# Fitting a nanobody to a Streptomyces NIPSNAP protein

A histidine on one helix of the target lies where two loops of a nanobody meet, offering both a flat ring to lean against and partners for hydrogen bonds. The target is a NIPSNAP domain-containing protein from Streptomyces. Every structure and outcome here is computed, and nothing about binding has been measured.

Target sequence: MITEYRRYRCAPDDAPDLEHRFRHLAAPLFAAHGFRVAGAWTPARTGAAGDFLYAVHWSDTQAMAEGWQRFRDDPAWQRGRRHPRYERLRPEITSTAWRPADFLGPAGRR

Starting nanobody: QVQLQESGGGLVQAGGSLRLSCAASGSILPDDTVGWYRQAPGKQREFVAISWAGMTDYAGSVKGRFTISRDNAKNTVYLQMNSLEPEDTAVYYCNVYINWQLYWGQGTQVTVSA

Backbone model:
Amino acid sequence: MITEYRRYRCAPDDAPDLEHRFRHLAAPLFAAHGFRVAGAWTPARTGAAGDFLYAVHWSDTQAMAEGWQRFRDDPAWQRGRRHPRYERLRPEITSTAWRPADFLGPAGRR
Amino acid sequence: QVQLQESGGGLVQAGGSLRLSCAASGSILPDDTVGWYRQAPGKQREFVAISWAGMTDYAGSVKGRFTISRDNAKNTVYLQMNSLEPEDTAVYYCNVYINWQLYWGQGTQVTVSA
Repeated sequence: MITEYRRYRCAPDDAPDLEHRFRHLAAPLFAAHGFRVAGAWTPARTGAAGDFLYAVHWSDTQAMAEGWQRFRDDPAWQRGRRHPRYERLRPEITSTAWRPADFLGPAGRR
Repeated sequence: QVQLQESGGGLVQAGGSLRLSCAASGSILPDDTVGWYRQAPGKQREFVAISWAGMTDYAGSVKGRFTISRDNAKNTVYLQMNSLEPEDTAVYYCNVYINWQLYWGQGTQVTVSA
């Protein structure tokens, strides 16, 4: 099992449309493709518009690559992200993938 | 927990029309994302139509012939299917994304004869 953390950053003026796209287009399509989304977060500080993080669980790096390929190839996503409301969005996206560490005991916390 | 029930499928000749309904046991809010998918025998499920936050889009093969709509007061999603072709034969499923959960219907069969 691996966990992928994806962080999106954009200009504050773009944040409402980026969040709208995530909430109403991306997240439903993640669910339709069986993505195991572990959570989503914004920075704890004030004034952090346009900055958020989310996590996806994958069985391995191959499942992660195949999952994103299916999502990117989905016509609902390809056409929906080009809607005039979203077409200008150019968020900076970083992705890191992590394996469970044994520092706190076996995987699967109480 | 939301349950979805599709209806309105059946047998129709090519060129005909059908209107599918998808009734939800819970409230569908205006911004909730709803969709229609279909699966023909031996094929993978494929996208047909989506409506999100007042916007809509369609698979290229059905654009111009199919229209997704909803009546939020009745918690019901519709798919109007016109100019039906034999290639549209499939089990049609609706889904809705409510309170961060995706729900699927059990499906309704559409059969289009030549």

Numbering runs sequentially along each chain rather than by an antibody scheme, and residues belong to the binder unless marked as the target's.

That histidine is target H24, met by D31 and T33 of the CDR1 loop and by W52 and A53 of CDR2. CDR2 also reaches the target's stretch from A76 to Y86, with framework F47 alongside, while CDR3 follows the target helix from R23 to A32. Each design is made from, and compared with, the best one so far, called the parent.

## Design 1: Y58→L/L102→F

What happens when CDR2 gives up an aromatic ring and CDR3 acquires one?

Result: a large predicted loss. Y58 hydrogen-bonds through its backbone to target R79, which L58 only grazes. F102 keeps leucine's contacts with target A31 and A32 and adds target P28, while Y37 gains a hydrogen bond to target D74. Extra contacts do not guarantee a better design, and neither replacement is kept.

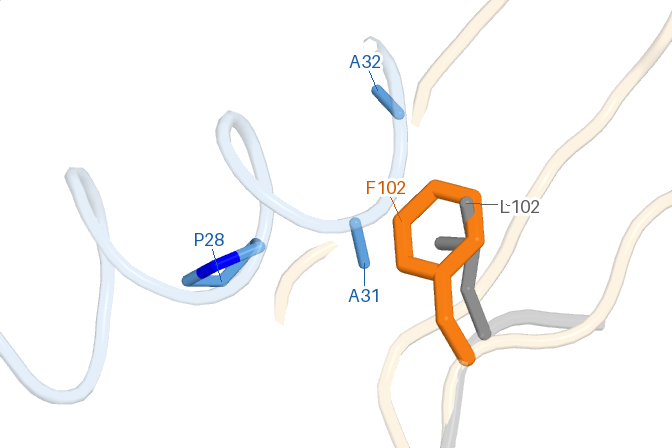
L102→F beside target P28, A31 and A32, with the old side chain gray, the new one orange and target residues blue. In every panel, a dashed line is a polar contact in that particular model; the text counts only contacts that most of the models share.

## Design 2: Y97→K

Can lysine stand in for this CDR3 tyrosine?

Result: the design scores far below the parent. Y97 lies against target A27, P28 and A31, a patch of small nonpolar side chains. With lysine, the nanobody cannot be placed reliably. A flexible, charged chain probably covers this patch less well than a flat ring.

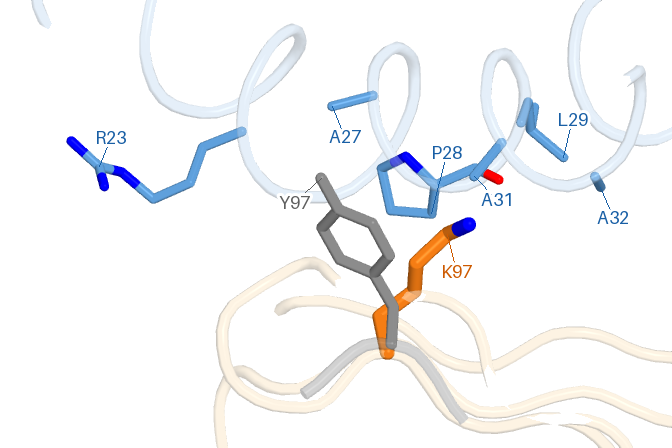
Y97→K laid onto the parent's pose, near target A27, P28 and A31.

## Design 3: T33→L

How does a larger, purely nonpolar residue fare at this CDR1 position?

Result: computed binding goes down sharply. T33 hydrogen-bonds to the backbone of target H24 and touches target P28. No trustworthy arrangement emerges with leucine, which lacks the hydroxyl for that bond and may also crowd the helix.

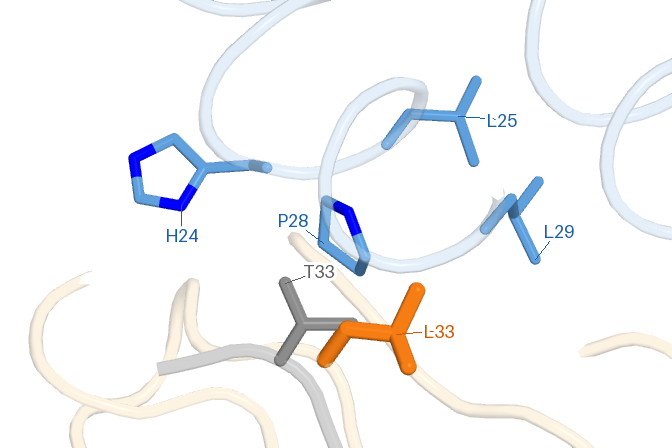
T33→L with target H24, L25, P28 and L29.

## Design 4: L102→R

What does a positive charge do in place of the CDR3 leucine?

Result: it is predicted to destabilize the complex severely. L102 rests on target A31 and A32, whose methyl groups suit a hydrocarbon neighbor. The arginine design's placement is uncertain, but those alanines plausibly offer nothing to compensate for stripping water from a charge.

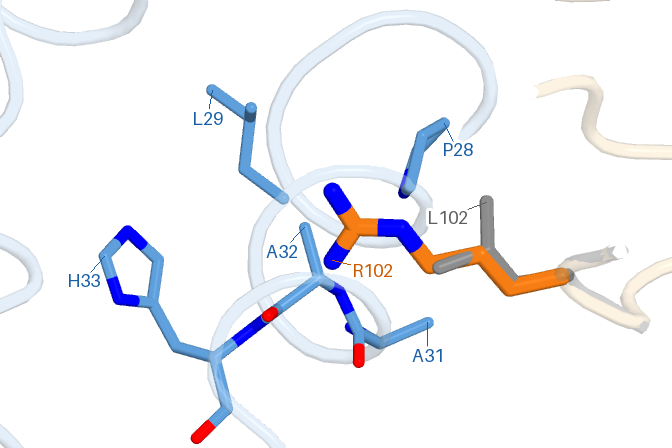
L102→R overlaid on the parent's pose, near target P28, A31, A32 and H33.

## Design 5: W52→G

What follows from removing this CDR2 side chain altogether?

Result: the design greatly underperforms in silico. W52 spans target H24, L25, G80, H83 and Y86, and hydrogen-bonds to the last of these. The glycine design has no dependable binding geometry. It probably loses a bridge between two target segments, and its loop may be floppier too.

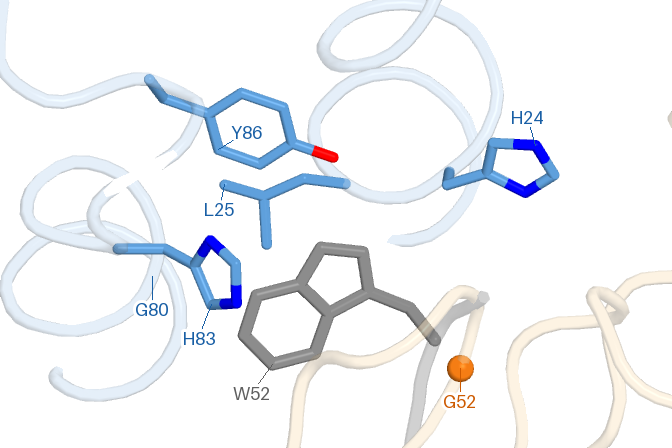
W52→G among target H24, L25, G80, H83 and Y86.

## Design 6: M55→Q/W100→E

How does the nanobody respond to an amide in CDR2 and an acid in CDR3?

Result: it scores below the parent. Q55 preserves methionine's contact with target H83 and adds a hydrogen bond to it. W100 leans on target R23, whereas E100 holds no lasting contact, so opposite charges do not automatically pair. Losing the ring may outweigh the new bond, though the replacements are not tested separately.

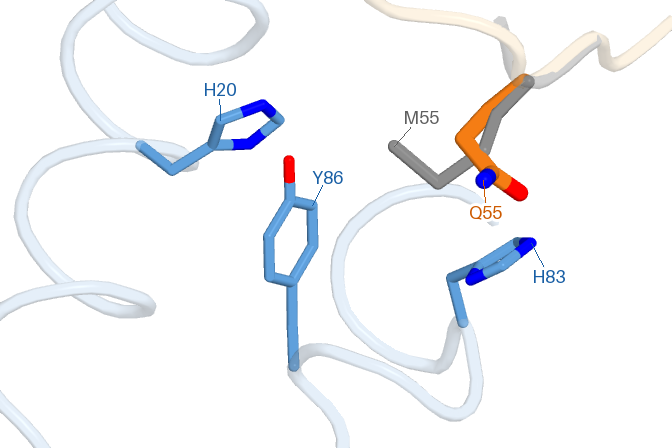
M55→Q with target H20, H83 and Y86.

## Design 7: L102→Y

Does tyrosine suit position 102 of CDR3?

Result: the predicted loss is large. Leucine's fit against target A31 and A32 gives way to a complex too uncertain to interpret. Tyrosine is uncharged, so taken with the arginine design, this suggests a preference for a compact, nonpolar side chain.

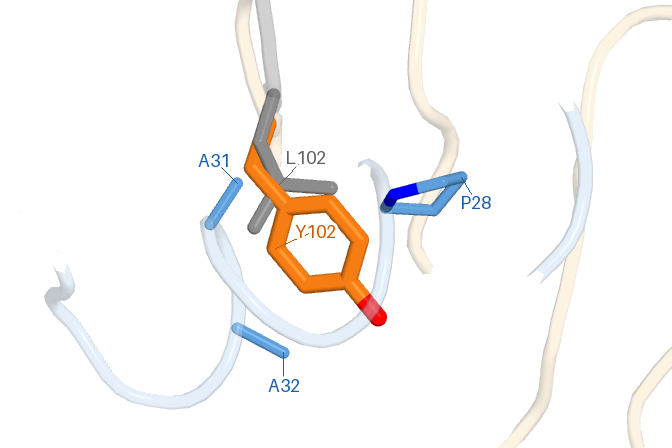
L102→Y beside target P28, A31 and A32.

## Design 8: T33→D

What if the CDR1 threonine becomes a short acid?

Result: computed binding drops steeply, and no reliable placement is found. Threonine's hydroxyl can donate a hydrogen bond to the backbone of target H24. Charged aspartate cannot, and it would also sit beside nonpolar target P28; either mismatch could contribute.

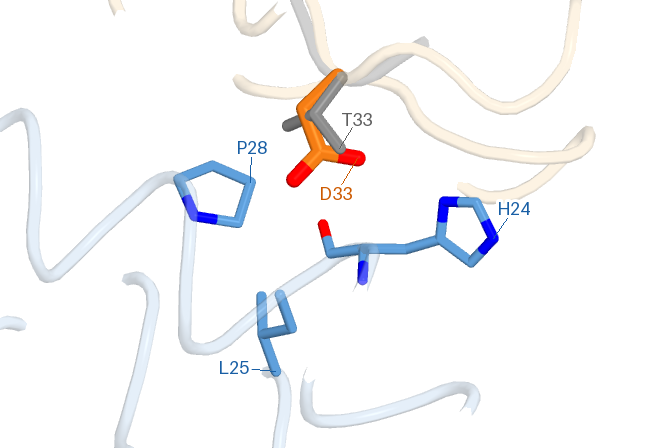
T33→D laid onto the parent's pose, with target H24, L25 and P28.

## Design 9: Y58→R/Y97→N

Can arginine and asparagine take over from tyrosines in CDR2 and CDR3?

Result: the pair scores far below the parent. There, the backbone of Y58 bonds to target R79, and Y97 covers target A27, P28 and A31. The new contacts cannot be read with confidence. Repulsion from the target arginine and poorer coverage of the helix are both possible causes.

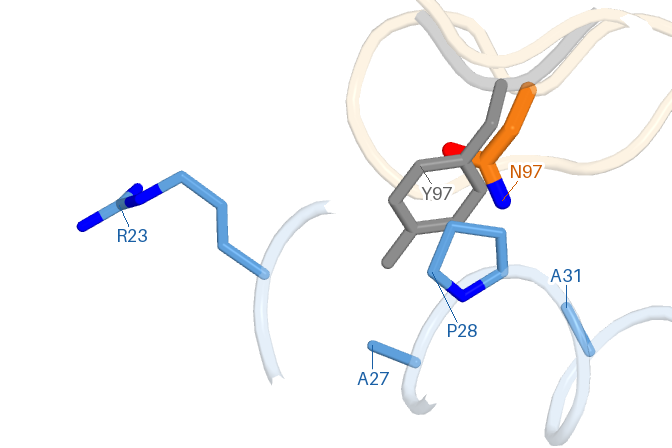
Y97→N with target R23, A27, P28 and A31.

## Design 10: L29→S/D32→N

What comes of trading a CDR1 leucine and aspartate for neutral, polar residues?

Result: a predicted gain. Neither binder position touches the target steadily, before or after, so the contacts do not explain it. An effect on loop shape or overall charge is conceivable, and neither replacement can be credited alone. Both are carried forward in the new parent.

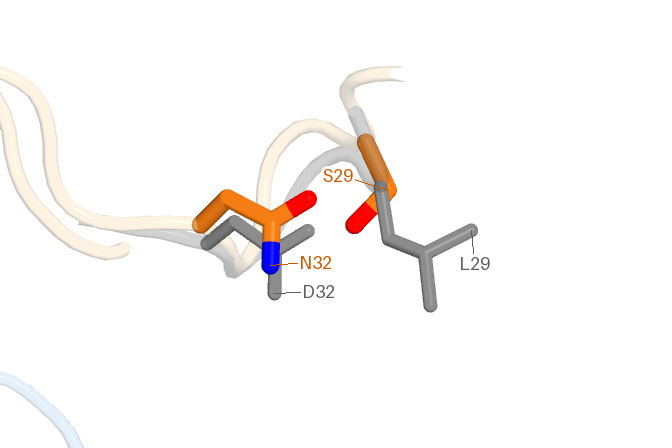
L29→S/D32→N on the binder, with no target residue close enough to draw.

## Design 11: W52→M/D57→N

How does CDR2 fare with methionine for its tryptophan and an amide for its acid?

Result: this design underperforms in silico by a wide margin. M52 still reaches target H24 and L25 but loses target G80, H83 and Y86, including the hydrogen bond. N57 stays against target R79 without aspartate's salt bridge. Methionine seems too slender to span the site, although the two effects cannot be separated here.

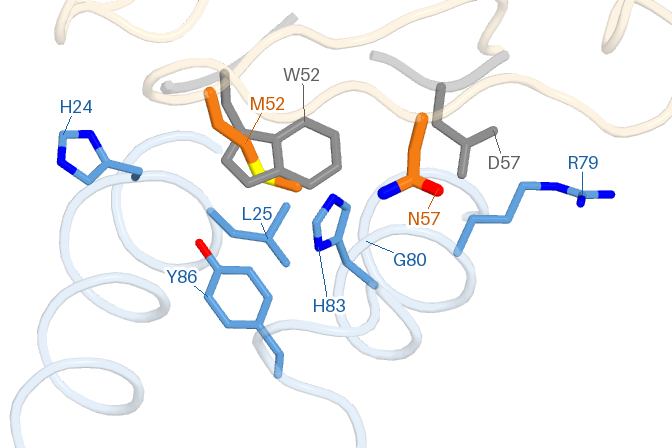
W52→M/D57→N with target H24, L25, R79, G80, H83 and Y86.

## Design 12: Y97→H

Is a smaller aromatic ring a match for position 97 of CDR3?

Result: computed binding goes far down. Tyrosine covers target A27, P28 and A31, while histidine leaves the nanobody's position unresolved. Aromatic character alone appears insufficient, perhaps because imidazole is too short and polar for this surface.

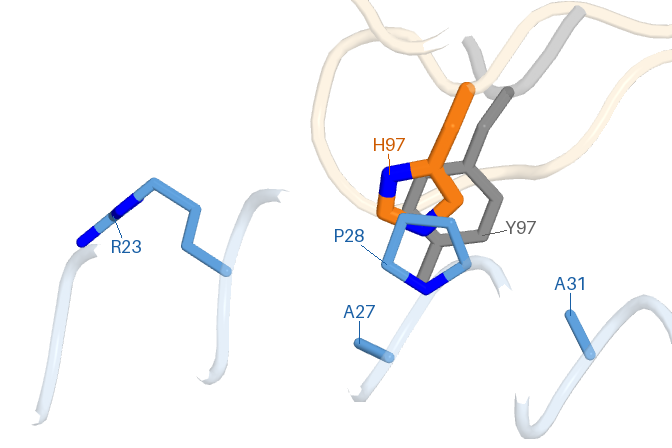
Y97→H near target R23, A27, P28 and A31.

## Design 13: W52→F/Y97→I

What if these CDR2 and CDR3 aromatics both become pure hydrocarbons?

Result: the pair is predicted to destabilize the complex greatly, and no credible arrangement appears. Phenylalanine cannot reproduce tryptophan's hydrogen bond to target Y86, and isoleucine lacks the flat face that tyrosine offers around target P28. Being hydrophobic is apparently not enough at one or both positions.

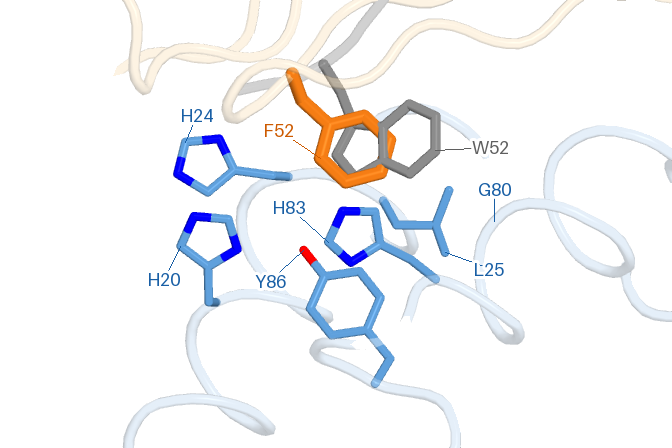
W52→F among target H24, L25, H83 and Y86.

## Design 14: W52→I/M55→H

How do a branched side chain and a histidine work together in CDR2?

Result: they score far below the parent. I52 retains target L25, G80, H83 and Y86 and makes a backbone hydrogen bond to target H83, but loses target H24 and the bond to target Y86. H55 adds target P84 to methionine's contact with target H83. Elsewhere, A53 leaves target H24 and Y97 leaves target A31, suggesting a costly shift away from that helix.

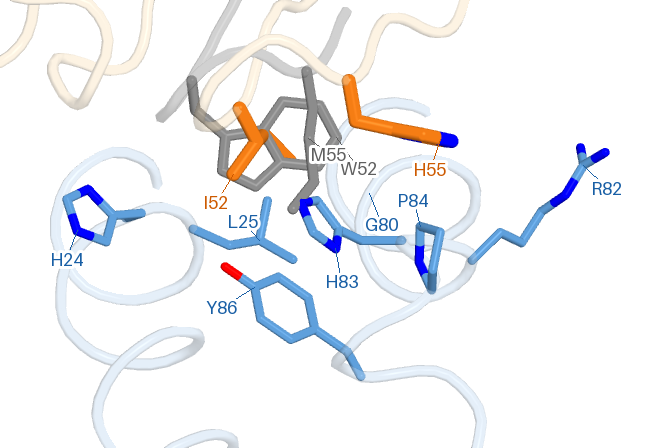
W52→I/M55→H with target H24, L25, H83, P84 and Y86.

## Design 15: Y97→Q

Can glutamine, neutral and fairly long, serve in CDR3?

Result: a large predicted loss. Tyrosine's contacts with target A27, P28 and A31 have no clear counterpart, since the new complex is poorly defined. As with lysine and histidine, the likely shortfall is broad nonpolar surface.

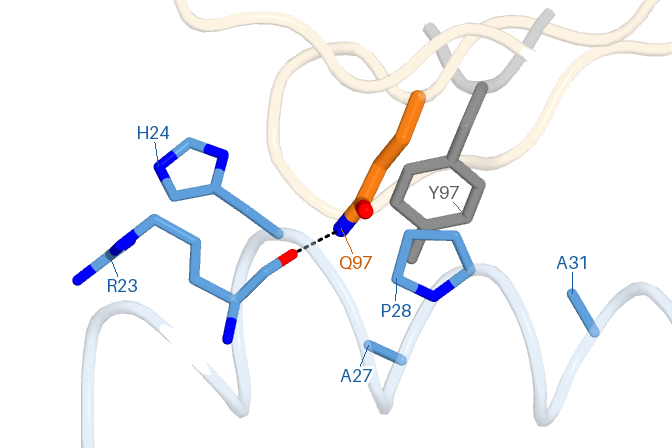
Y97→Q beside target A27, P28 and A31.

## Design 16: I50→F/Y58→E

What happens when CDR2 gains a ring at one position and an acid at another?

Result: the design underperforms heavily in silico, with no dependable placement. In the parent, I50 only brushes target L25, L29 and A76, and the Y58 backbone bonds to target R79. Phenylalanine may overfill the gap, or glutamate may alter how that backbone sits; the contacts cannot settle which.

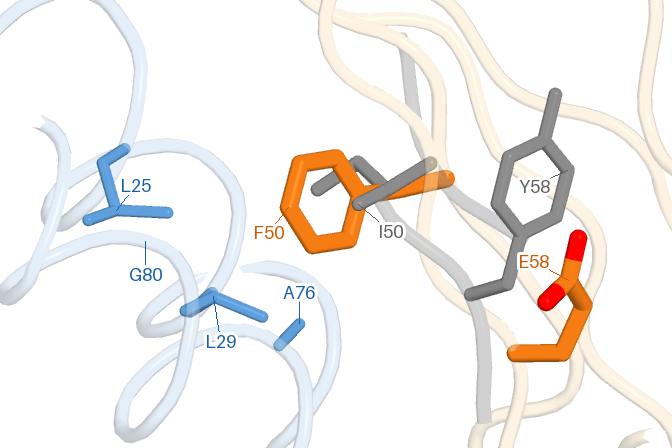
I50→F/Y58→E with target L25, L29, A76 and G80.

## Design 17: T33→K/D57→E

Does the interface favor a lysine in CDR1 together with a longer acid in CDR2?

Result: computed binding falls a long way, and the geometry is uncertain. Glutamate keeps the charge that pairs D57 with target R79 but changes its reach. Lysine removes the small hydroxyl group at the backbone of target H24. Earlier replacements of T33 make lysine a plausible cause, without clearing glutamate.

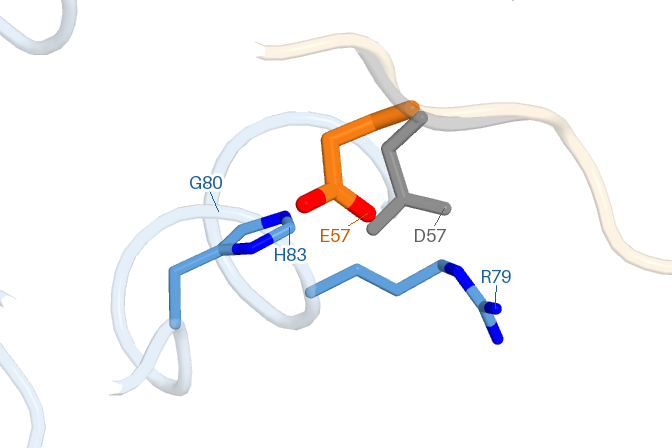
D57→E overlaid on the parent's pose, near target R79, G80 and H83.

## Design 18: W52→Y/L102→D

What do tyrosine in CDR2 and aspartate in CDR3 bring?

Result: they are predicted to destabilize the complex strongly, leaving no reliable contacts to inspect. Tyrosine can donate a hydrogen bond, but perhaps not from where tryptophan meets target Y86. Aspartate would put a charge where leucine touches target A31 and A32. Either could account for the loss.

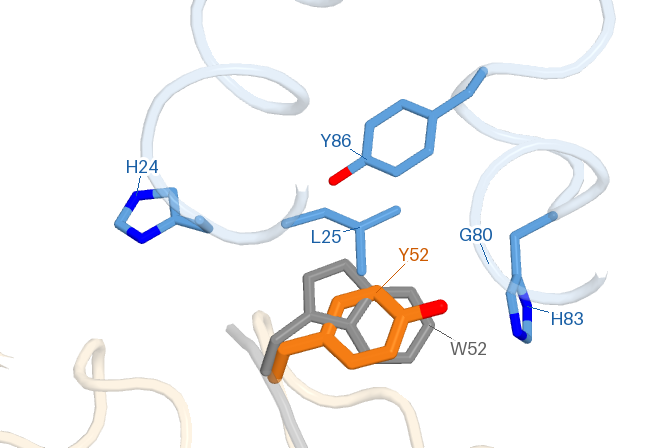
W52→Y laid onto the parent's pose, with target H24, L25, G80, H83 and Y86.

## Design 19: D57→V

How does a small, branched hydrocarbon compare with the CDR2 aspartate?

Result: it outperforms the parent in silico and is kept. D57 lies against target R79 and forms a salt bridge with it. V57 gives up the bridge, stays against the arginine and also reaches target G80. Meanwhile, W52 loses touch with target G80 and H83, and A53 with target H24.

An exposed salt bridge often contributes little, because water already satisfies both charges. Valine may do better by covering the arginine's hydrocarbon stem and the neighboring glycine. This also suggests that the missing bridge alone does not explain design 11.

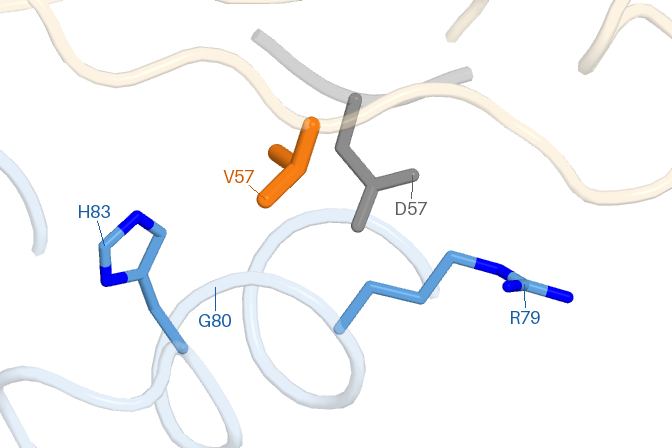
D57→V beside target R79, G80 and H83.

## The resulting nanobody

The best design overall is design 19, which carries L29→S/D32→N/D57→V. It scores far above the starting nanobody, and its interface is predicted with moderate confidence.

Final sequence: QVQLQESGGGLVQAGGSLRLSCAASGSISPDNTVGWYRQAPGKQREFVAISWAGMTVYAGSVKGRFTISRDNAKNTVYLQMNSLEPEDTAVYYCNVYINWQLYWGQGTQVTVSA

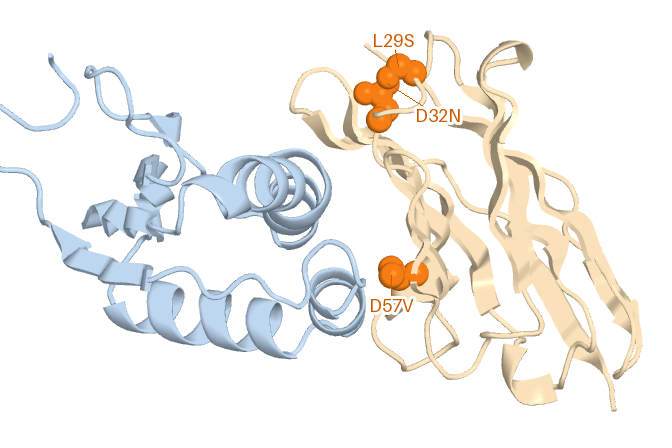
The whole final complex, with the target pale blue, the binder pale orange and the side chains of L29→S/D32→N/D57→V as orange spheres.

## What this target wants from a binder

Along the target helix from H24 to A32, the predictions favor closely fitted, uncharged side chains at three binder positions. Position 33 wants threonine, small and able to hydrogen-bond to the backbone of target H24. Position 97 wants tyrosine's broad ring over target A27, P28 and A31, and position 102 wants a compact hydrocarbon, leucine, against target A31 and A32.

In CDR2, the predictions favor tryptophan at 52, linking target H24 and L25 to target Y86, although only glycine is tested there alone. At 57 they prefer valine to aspartate beside target R79 and G80. The interface is completed by D31 at target H24, F47 at target P75 and A76, M55 at target H83, R85 and Y86, and the Y58 backbone at target R79; no design isolates these. Away from the contact surface, S29 and N32 are favored as a pair.

The predictions argue against adding charge or bulk at 33 and 102, stripping the side chain from 52, and putting smaller polar or charged residues at 97. They also caution against judging a design by a single bond, since a new hydrogen bond can accompany a predicted loss and a lost salt bridge a predicted gain.